The target is a bacterial OmpR/PhoB-type domain-containing protein.

Target sequence: MAQETSLQLADLRLDLIRRRVERGSQRIDLTAKEFALLEMLLRRQGEVLPKSLIASQVWDMNFDSDTNVIEVAIRRLRLKIDDDFPNKLIHTVRGMGYVLEERQA

Starting binder sequence: SSDFVRRFEEVLNSDEFDPEFKKLLRELYELAKKSRDNPENFRIYVAFLREFIEDEIELLRRRRRRQ

The two are predicted to dock like this:
């Protein structure tokens, strides 16, 4: 069947069927919530996503909830998919939120 | 629960977990403490703390099975 089976940006690939994540040749082990967060970022790549939207979509939180916890969740995801790689894909847009996109060095 | 607190302490005292992950756990713990007077926020931080611990323990078990 011709269904979408993966999402990608640069050398980052998310396999929707096997629920696997790779960056370059390296397999990245993500938790279920980290996978859901990365999937949201990939599906909406290039779009700056507010913390409240991330909280509501991935963690089913109310929009008026304290979203400082989302900063910690993004930091955890960065540890796995960005920190060890020279080309960073997760970017903070101060006062607005987070975006997954490829940028020139 | 006392089982959750025991697991939290075990993770922090174990050398098997990434020091940067432990820093994130301590940050969540401090956020929970600061939010004790706000029950909704307190529940959110405790839920994230529990989720982070349980998920990371499961990832460690997967790695051991592959070795």
């Amino acid at each position: 069947m011709a269904q979408e089976t993966s999402l990608q940006l640069a050398d980052l690939r998310l396999d929707l069927i096997r629920r696997r994540v790779e960056r370059g040749s390296q397999r990245i082990d993500l938790t279920a919530k980290e996978f859901a967060l990365l999937e949201m970022l990939l599906r909406r790549q290039g779009e700056v996503l507010p913390k409240s939207l991330i909280a509501s979509q991935v963690w089913d939180m109310n929009f008026d909830s304290d979203t400082n916890v989302i900063e910690v969740a993004i930091r955890r995801l960065r540890l796995k998919i960005d920190d060890d790689f020279p080309n960073k894909l997760i970017h903070t847009v101060r006062g607005m939120g987070y975006v997954l996109e490829e940028r020139q060095a | 629960s006392s089982d959750f607190v025991r697991r939290f302490e075990e993770v922090l005292n174990s050398d098997e977990f990434d020091p940067e992950f432990k820093k994130l756990l301590r940050e969540l713990y401090e956020l929970a403490k600061k939010s004790r007077d706000n029950p909704e926020n307190f529940r959110i931080y405790v839920a994230f703390l529990r989720e982070f611990i349980e998920d990371e323990i499961e990832l460690l078990r997967r790695r051991r099975r592959r070795q």

Every structure and outcome here comes from a prediction model, and no binding has been measured.

Q: What does Phe52→Tyr/Glu56→Ala do in the binder's third helix?

A: It scores far below the parent (the best design so far, here the starting binder). In the parent, Phe52 rests against target Val72, Ala73 and Arg76, while Glu56 forms salt bridges with target Arg76 and Lys80. The candidate adds a hydroxyl and removes a charge, and has no reliable pose. Either substitution could be responsible.

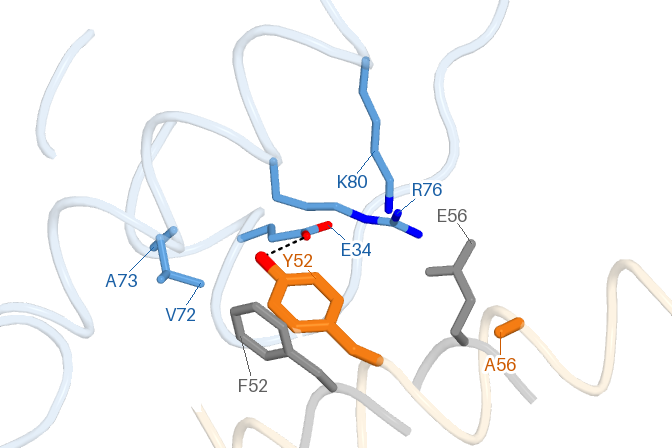
Phe52→Tyr/Glu56→Ala near target Val72, Ala73, Arg76 and Lys80, with old side chains gray, new ones orange and target residues blue. These views use one predicted model apiece and draw its polar contacts as dashes; the text goes by what most predictions agree on, which may be fewer bonds.

Q: How does Phe21→Trp/Phe48→Gly fare?

A: It is predicted to diminish binding sharply. Phe21, in helix 2, only grazes the target, but Phe48, in helix 3, lies against target Trp59, Met61 and Val69. Glycine would leave that hydrophobic patch uncovered and loosen the helix, which may explain why no clear complex emerges.

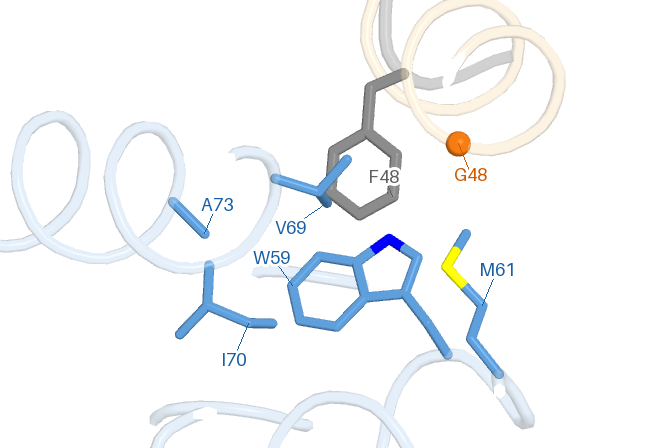
Phe48→Gly beside target Trp59, Met61 and Val69.

Q: What about Leu28→Glu/Ile44→Leu?

A: This candidate scores far below the parent. Leu28, in helix 2, brushes target Val69, and Ile44, in helix 3, meets both that valine and target Met61. A charge beside nonpolar surface or a reshaped side chain could each unsettle the pose, which becomes uncertain.

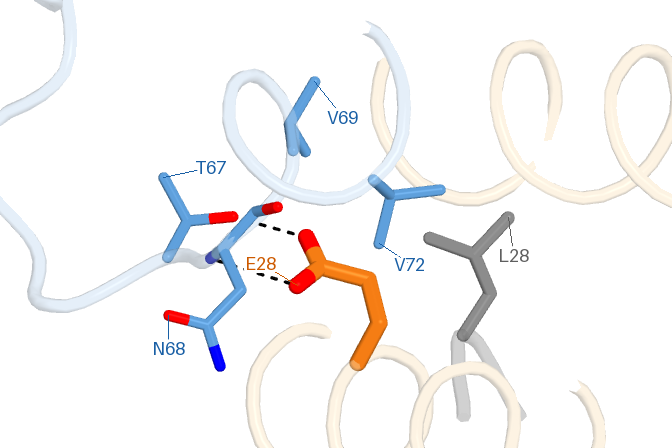
Leu28→Glu near target Val69 and Val72.

Q: What follows from Tyr45→His/Phe48→Val?

A: Predicted binding is greatly diminished, with no dependable pose. The parent's Tyr45, in helix 3, hydrogen-bonds to target Asp66 and leans on target Val69. Valine at 48 may be too short to cover the neighboring hydrophobic patch, though the pair cannot separate the two effects.

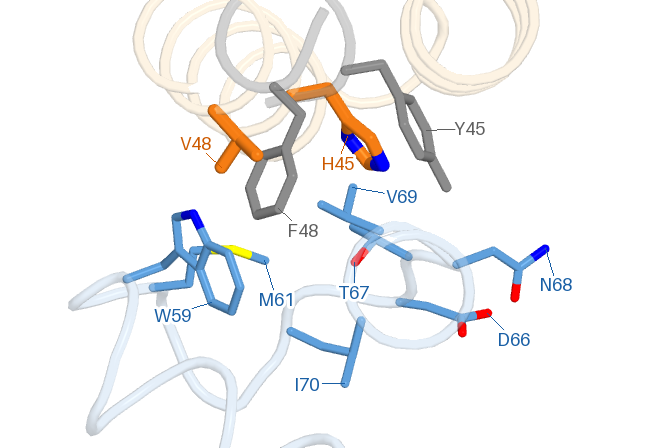
Tyr45→His/Phe48→Val near target Trp59, Met61, Asp66 and Val69.

Q: How does Phe48→Lys/Glu56→Asn compare?

A: It scores far below the parent. Lysine brings a charge to the target's hydrophobic patch, and neutral asparagine cannot form salt bridges with target Arg76 and Lys80. Both plausibly contribute to the model's failure to place the binder.

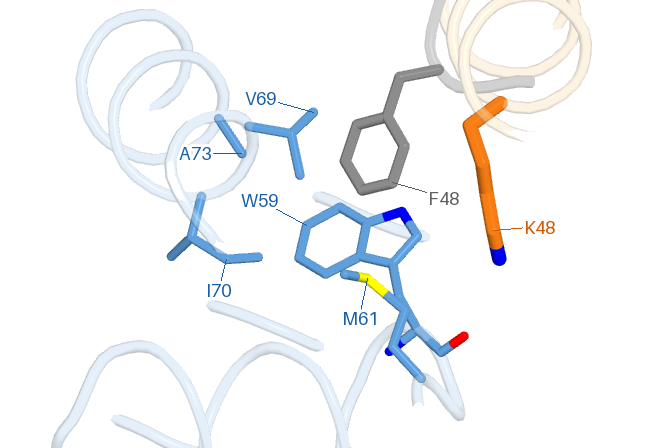
Phe48→Lys, overlaid on the parent's pose, near target Trp59, Met61 and Val69.

Q: What happens with Glu20→Gln/Phe52→His?

A: The pair is predicted to diminish binding severely, leaving the pose unresolved. Glu20, in helix 2, touches target Leu79, and glutamine keeps its size but drops its charge. Histidine is smaller and more polar than phenylalanine, so may suit target Val72 and Ala73 less well.

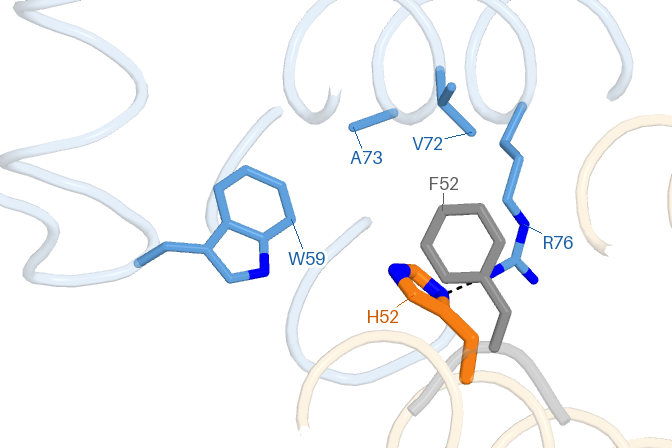
Phe52→His beside target Val72, Ala73 and Arg76.

Q: And Tyr45→Arg/Phe52→Asp?

A: The candidate falls far below the parent. Arginine could in principle pair with target Asp66, and aspartate with target Arg76, but no credible pose supports either. Losing Phe52's broad nonpolar surface may outweigh any attraction.

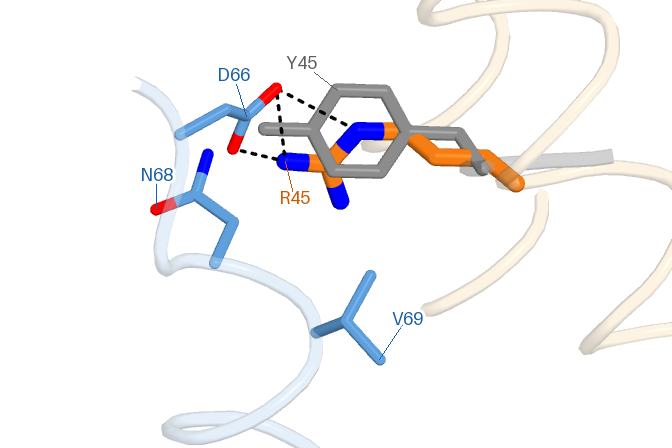
Tyr45→Arg near target Asp66 and Val69.

Q: What does Phe48→Tyr do alone?

A: It is predicted to diminish binding. The ring keeps target Trp59 and Val69 but trades Met61 for Lys33, and the binder shifts. Binder Glu20 gains a salt bridge with target Arg75, while binder Asn41 loses its contact, and Tyr45 its hydrogen bond, with target Asp66. The added hydroxyl seems to fit this patch poorly.

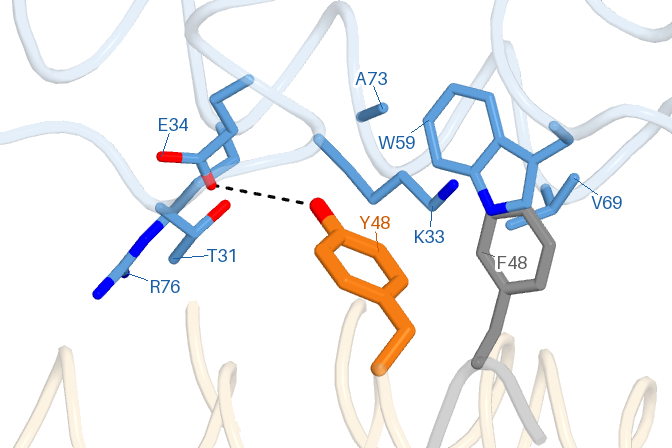
Phe48→Tyr among target Lys33, Trp59 and Val69.

Q: How does Leu28→Tyr/Glu40→Phe turn out?

A: It scores far below the parent and lacks a trustworthy pose. Leu28 only skims target Val69, and Glu40, in helix 3, has no stable target contact. These sparse contacts do not explain the drop.

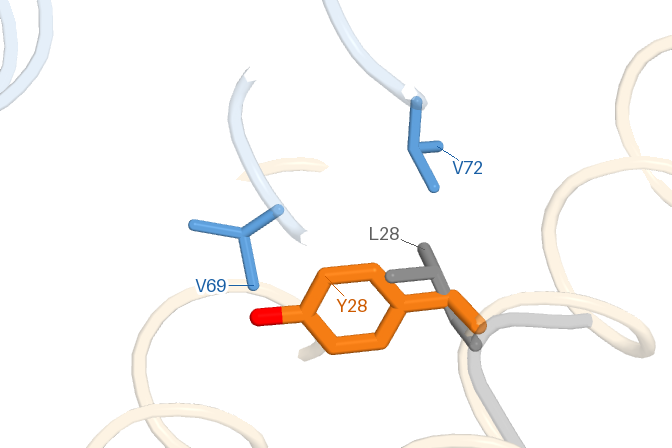
Leu28→Tyr near target Val69 and Val72.

Q: What is the effect of Glu51→Gln in helix 3?

A: It is predicted to boost binding, and this candidate becomes the parent. Glu51 touches target Lys33 and hydrogen-bonds to target Trp59, whereas the neutral glutamine holds no lasting contact. Elsewhere, binder Asp18 gains a salt bridge with target Arg76 and Leu28 settles onto target Val69, while Phe52 leaves target Val72 and Ala73 and Asn41 loosens from target Asp66. The benefit may come from this rearrangement.

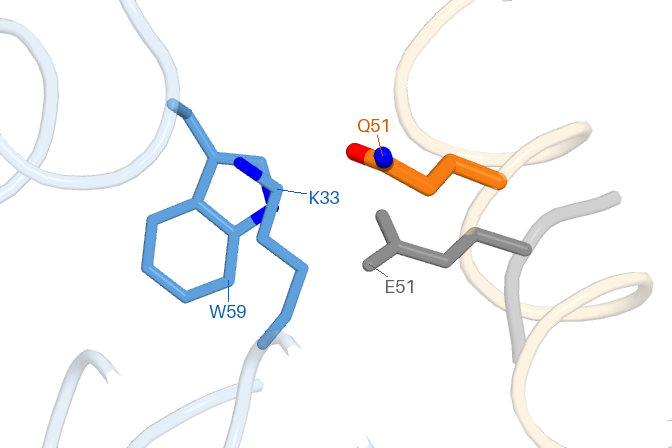
Glu51→Gln beside target Lys33 and Trp59.

Q: What does Leu28→Arg/Glu56→Asn do to this parent?

A: Predicted binding diminishes steeply, and the pose is uncertain. Leu28 now covers target Val69 and Val72, an unlikely home for arginine. Asparagine at 56 removes a possible repulsion from target Glu34, but also the salt bridge with target Arg76.

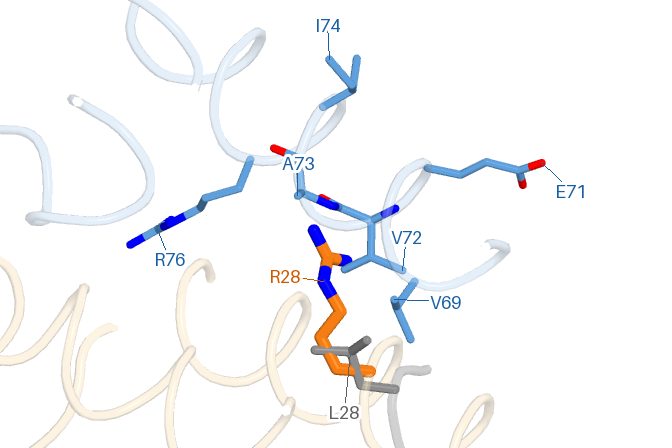
Leu28→Arg, overlaid on the parent's pose, near target Val69, Val72 and Arg76.

Q: How about Leu24→Lys/Leu59→Gln?

A: It scores far below the parent, with no settled pose. Leu24, in helix 2, nestles against target Val72, Arg75 and Arg76, where lysine would face like charges. Leu59, in helix 3, lies on target Asp29 and Thr31. Making either leucine polar may spoil the packing.

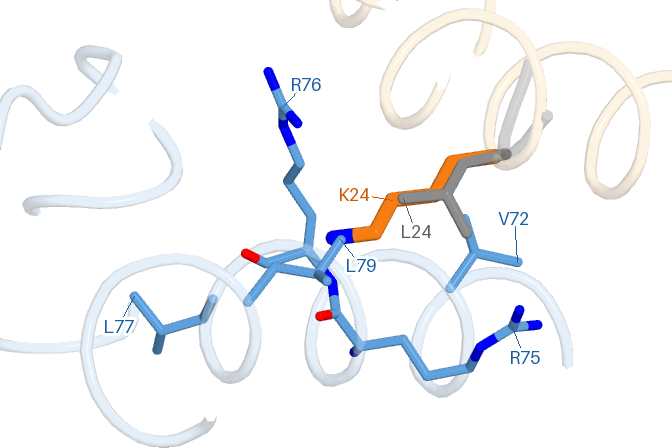
Leu24→Lys, overlaid on the parent's pose, near target Val72, Arg75 and Arg76.

Q: What comes of Glu27→Gln in helix 2?

A: The substitution is predicted to diminish binding. Glu27 forms a salt bridge with target Arg75, while glutamine merely grazes target Val72. Binder Phe52 regains that valine, and binder Glu40 loses a hydrogen bond to target Asn62. With side-chain size nearly unchanged, the missing charge is the likely cause.

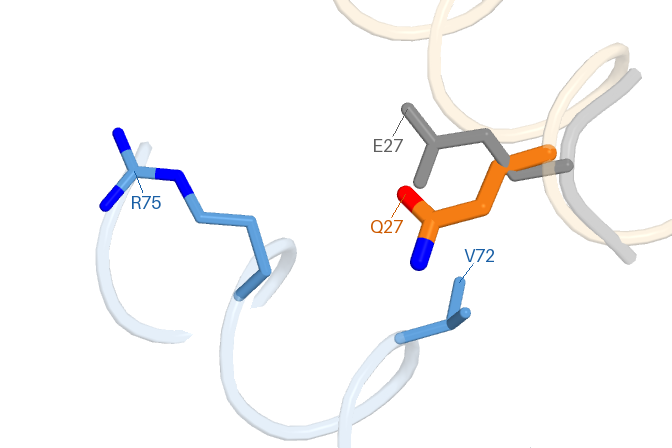
Glu27→Gln near target Val72 and Arg75.

Q: Where does Glu27→Ala/Asp55→Gly land?

A: It scores far below the parent, without a convincing pose. Alanine also forfeits the bridge to target Arg75. Glycine removes the side chain resting on target Thr31 and may weaken helix 3, possibly compounding the loss.

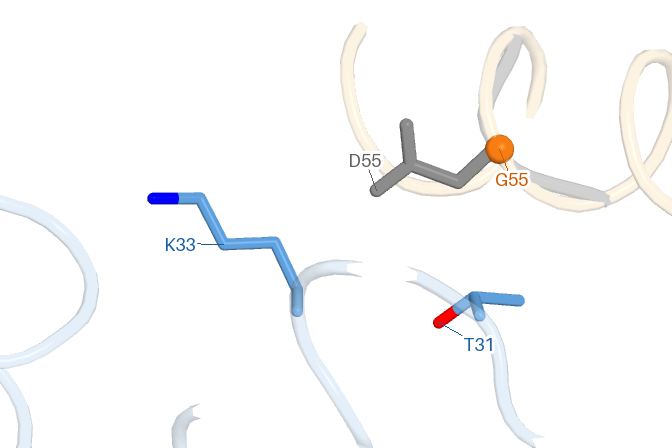
Asp55→Gly, overlaid on the parent's pose, near target Thr31 and Lys33.

Q: What happens with Phe21→Leu/Leu24→Met?

A: A large drop in binding is predicted. Both original side chains press against target Arg76, with Leu24 also reaching target Val72 and Arg75. The replacements remain hydrophobic, yet the model cannot seat the binder, suggesting that shape matters here.

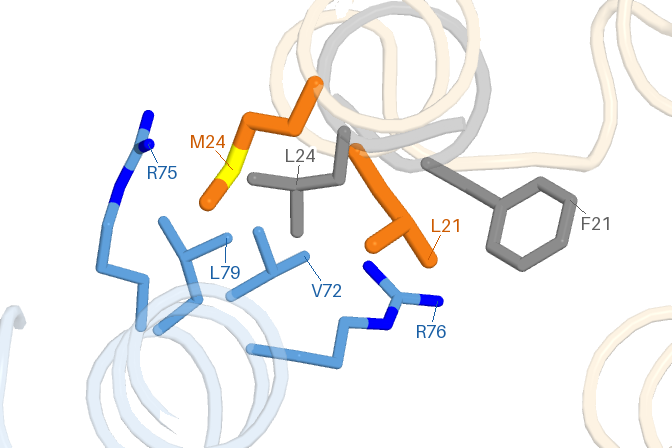
Phe21→Leu/Leu24→Met, overlaid on the parent's pose, near target Val72, Arg75, Arg76 and Leu79.

Q: How does Phe48→Ile/Arg66→Lys do?

A: This candidate scores far below the parent and has no firm pose. Arg66, at the end of helix 3, pairs with target Asp29 close to target Arg27, and lysine preserves its charge. Isoleucine lacks the flat ring that spans target Trp59, Met61 and Val69, making it the likelier cause.

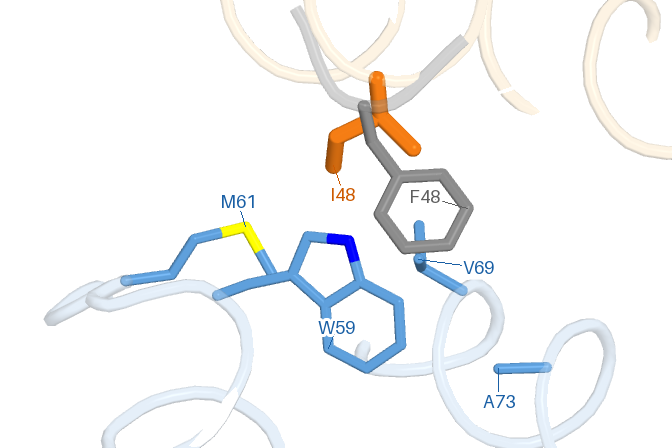
Phe48→Ile beside target Trp59, Met61 and Val69.

Q: What about Asn41→Trp/Arg62→Ile, both in helix 3?

A: They are predicted to diminish binding greatly, and the pose is unreliable. Asn41 lightly touches target Ser65 and Asp66, a loop that tryptophan might crowd. Arg62 hydrogen-bonds to the backbone of target Leu30, which isoleucine's side chain cannot do.

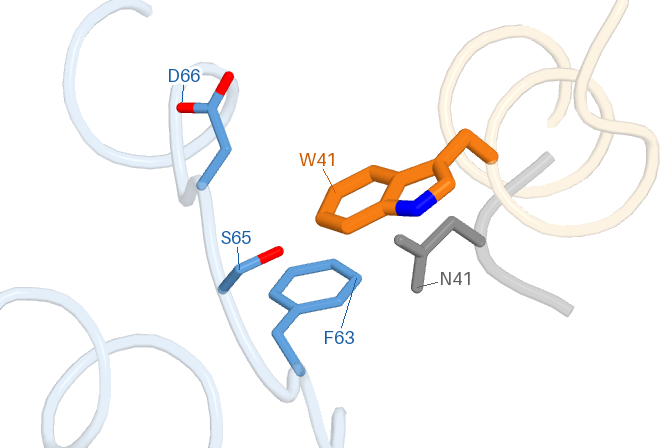
Asn41→Trp near target Ser65 and Asp66.

Q: What does Leu31→Thr do in helix 2?

A: It scores far below the parent. Leu31 sits against target Asn68 and Val69, and shorter, more polar threonine probably cannot fill that space. This substitution alone leaves the model unsure of the pose.

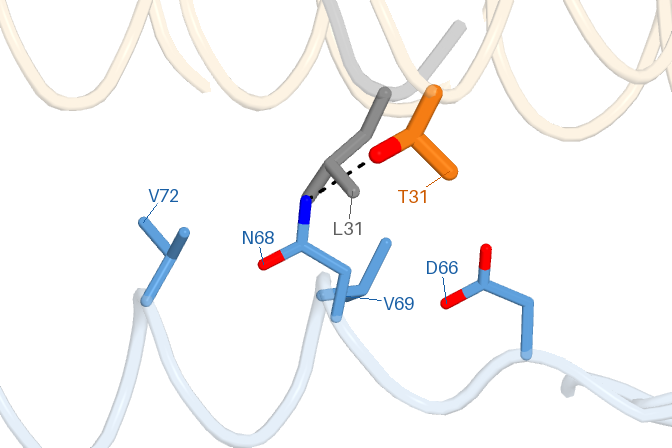
Leu31→Thr beside target Asn68 and Val69.

Q: How does Tyr45→Ala/Arg63→Gln fare?

A: It is predicted to boost binding greatly, and becomes the parent. Alanine gives up tyrosine's contacts with target Asp66 and only brushes target Val69. At 63, late in helix 3, a hydrogen bond replaces the salt bridge with target Asp29, and binder Glu40 loses its hydrogen bond to target Asn62. Less bulk or less positive charge may help, but neither substitution is tested alone, and the contacts do not explain the gain.

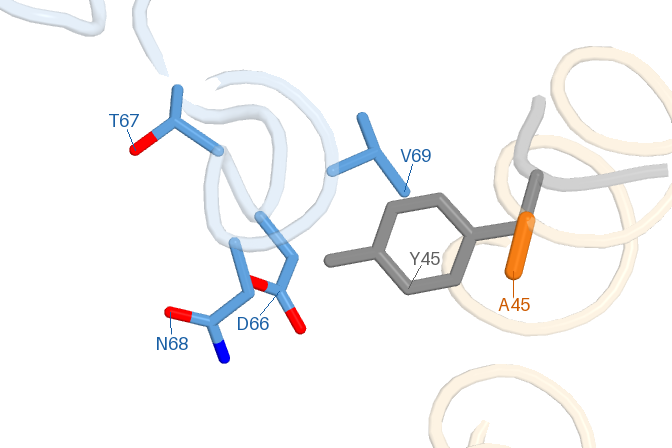
Tyr45→Ala near target Asp66 and Val69.

The best design overall carries Tyr45→Ala/Glu51→Gln/Arg63→Gln and scores far above the starting binder. In its confidently modelled interface, Gln51 touches target Lys33 and hydrogen-bonds to target Trp59.

Final sequence: SSDFVRRFEEVLNSDEFDPEFKKLLRELYELAKKSRDNPENFRIAVAFLRQFIEDEIELLRRQRRRQ

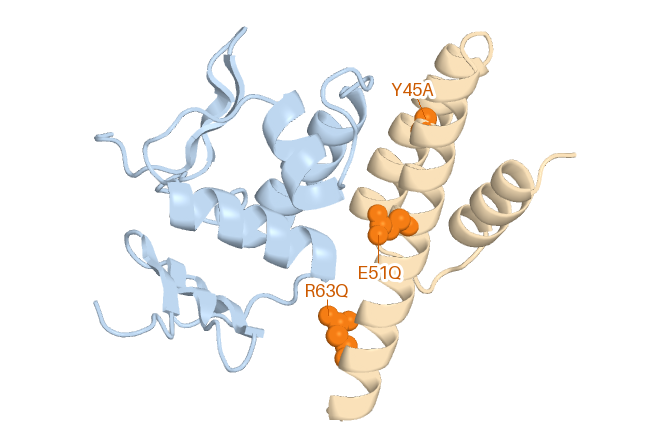
The final complex, with the target pale blue, the binder pale orange and the substituted side chains as orange spheres.

The predictions favor a hydrophobic core on the binder: phenylalanine at 48 over target Trp59, Met61 and Val69, with Ile44 alongside, and leucines at 24, 28 and 31 along the target helix spanning Asn68 to Arg76. Binder Phe21 and Phe52 flank target Arg76, while Asp55 and Leu59 rest on target Thr31. The single-substitution evidence is clearest for keeping Phe48 and Leu31.

Around that core, they favor acidic binder residues at 18 and 56 facing target Arg76, and at 27, although its bridge to target Arg75 does not persist in the final model. Binder Arg62, Gln63 and Arg66 supply polar contacts to target Asp29 and Leu30. Glutamine is preferred to glutamate at 51, and alanine at 45 is favored together with glutamine at 63. Avoid shrinking the core side chains or making them polar or charged, and treat even conservative swaps there with caution.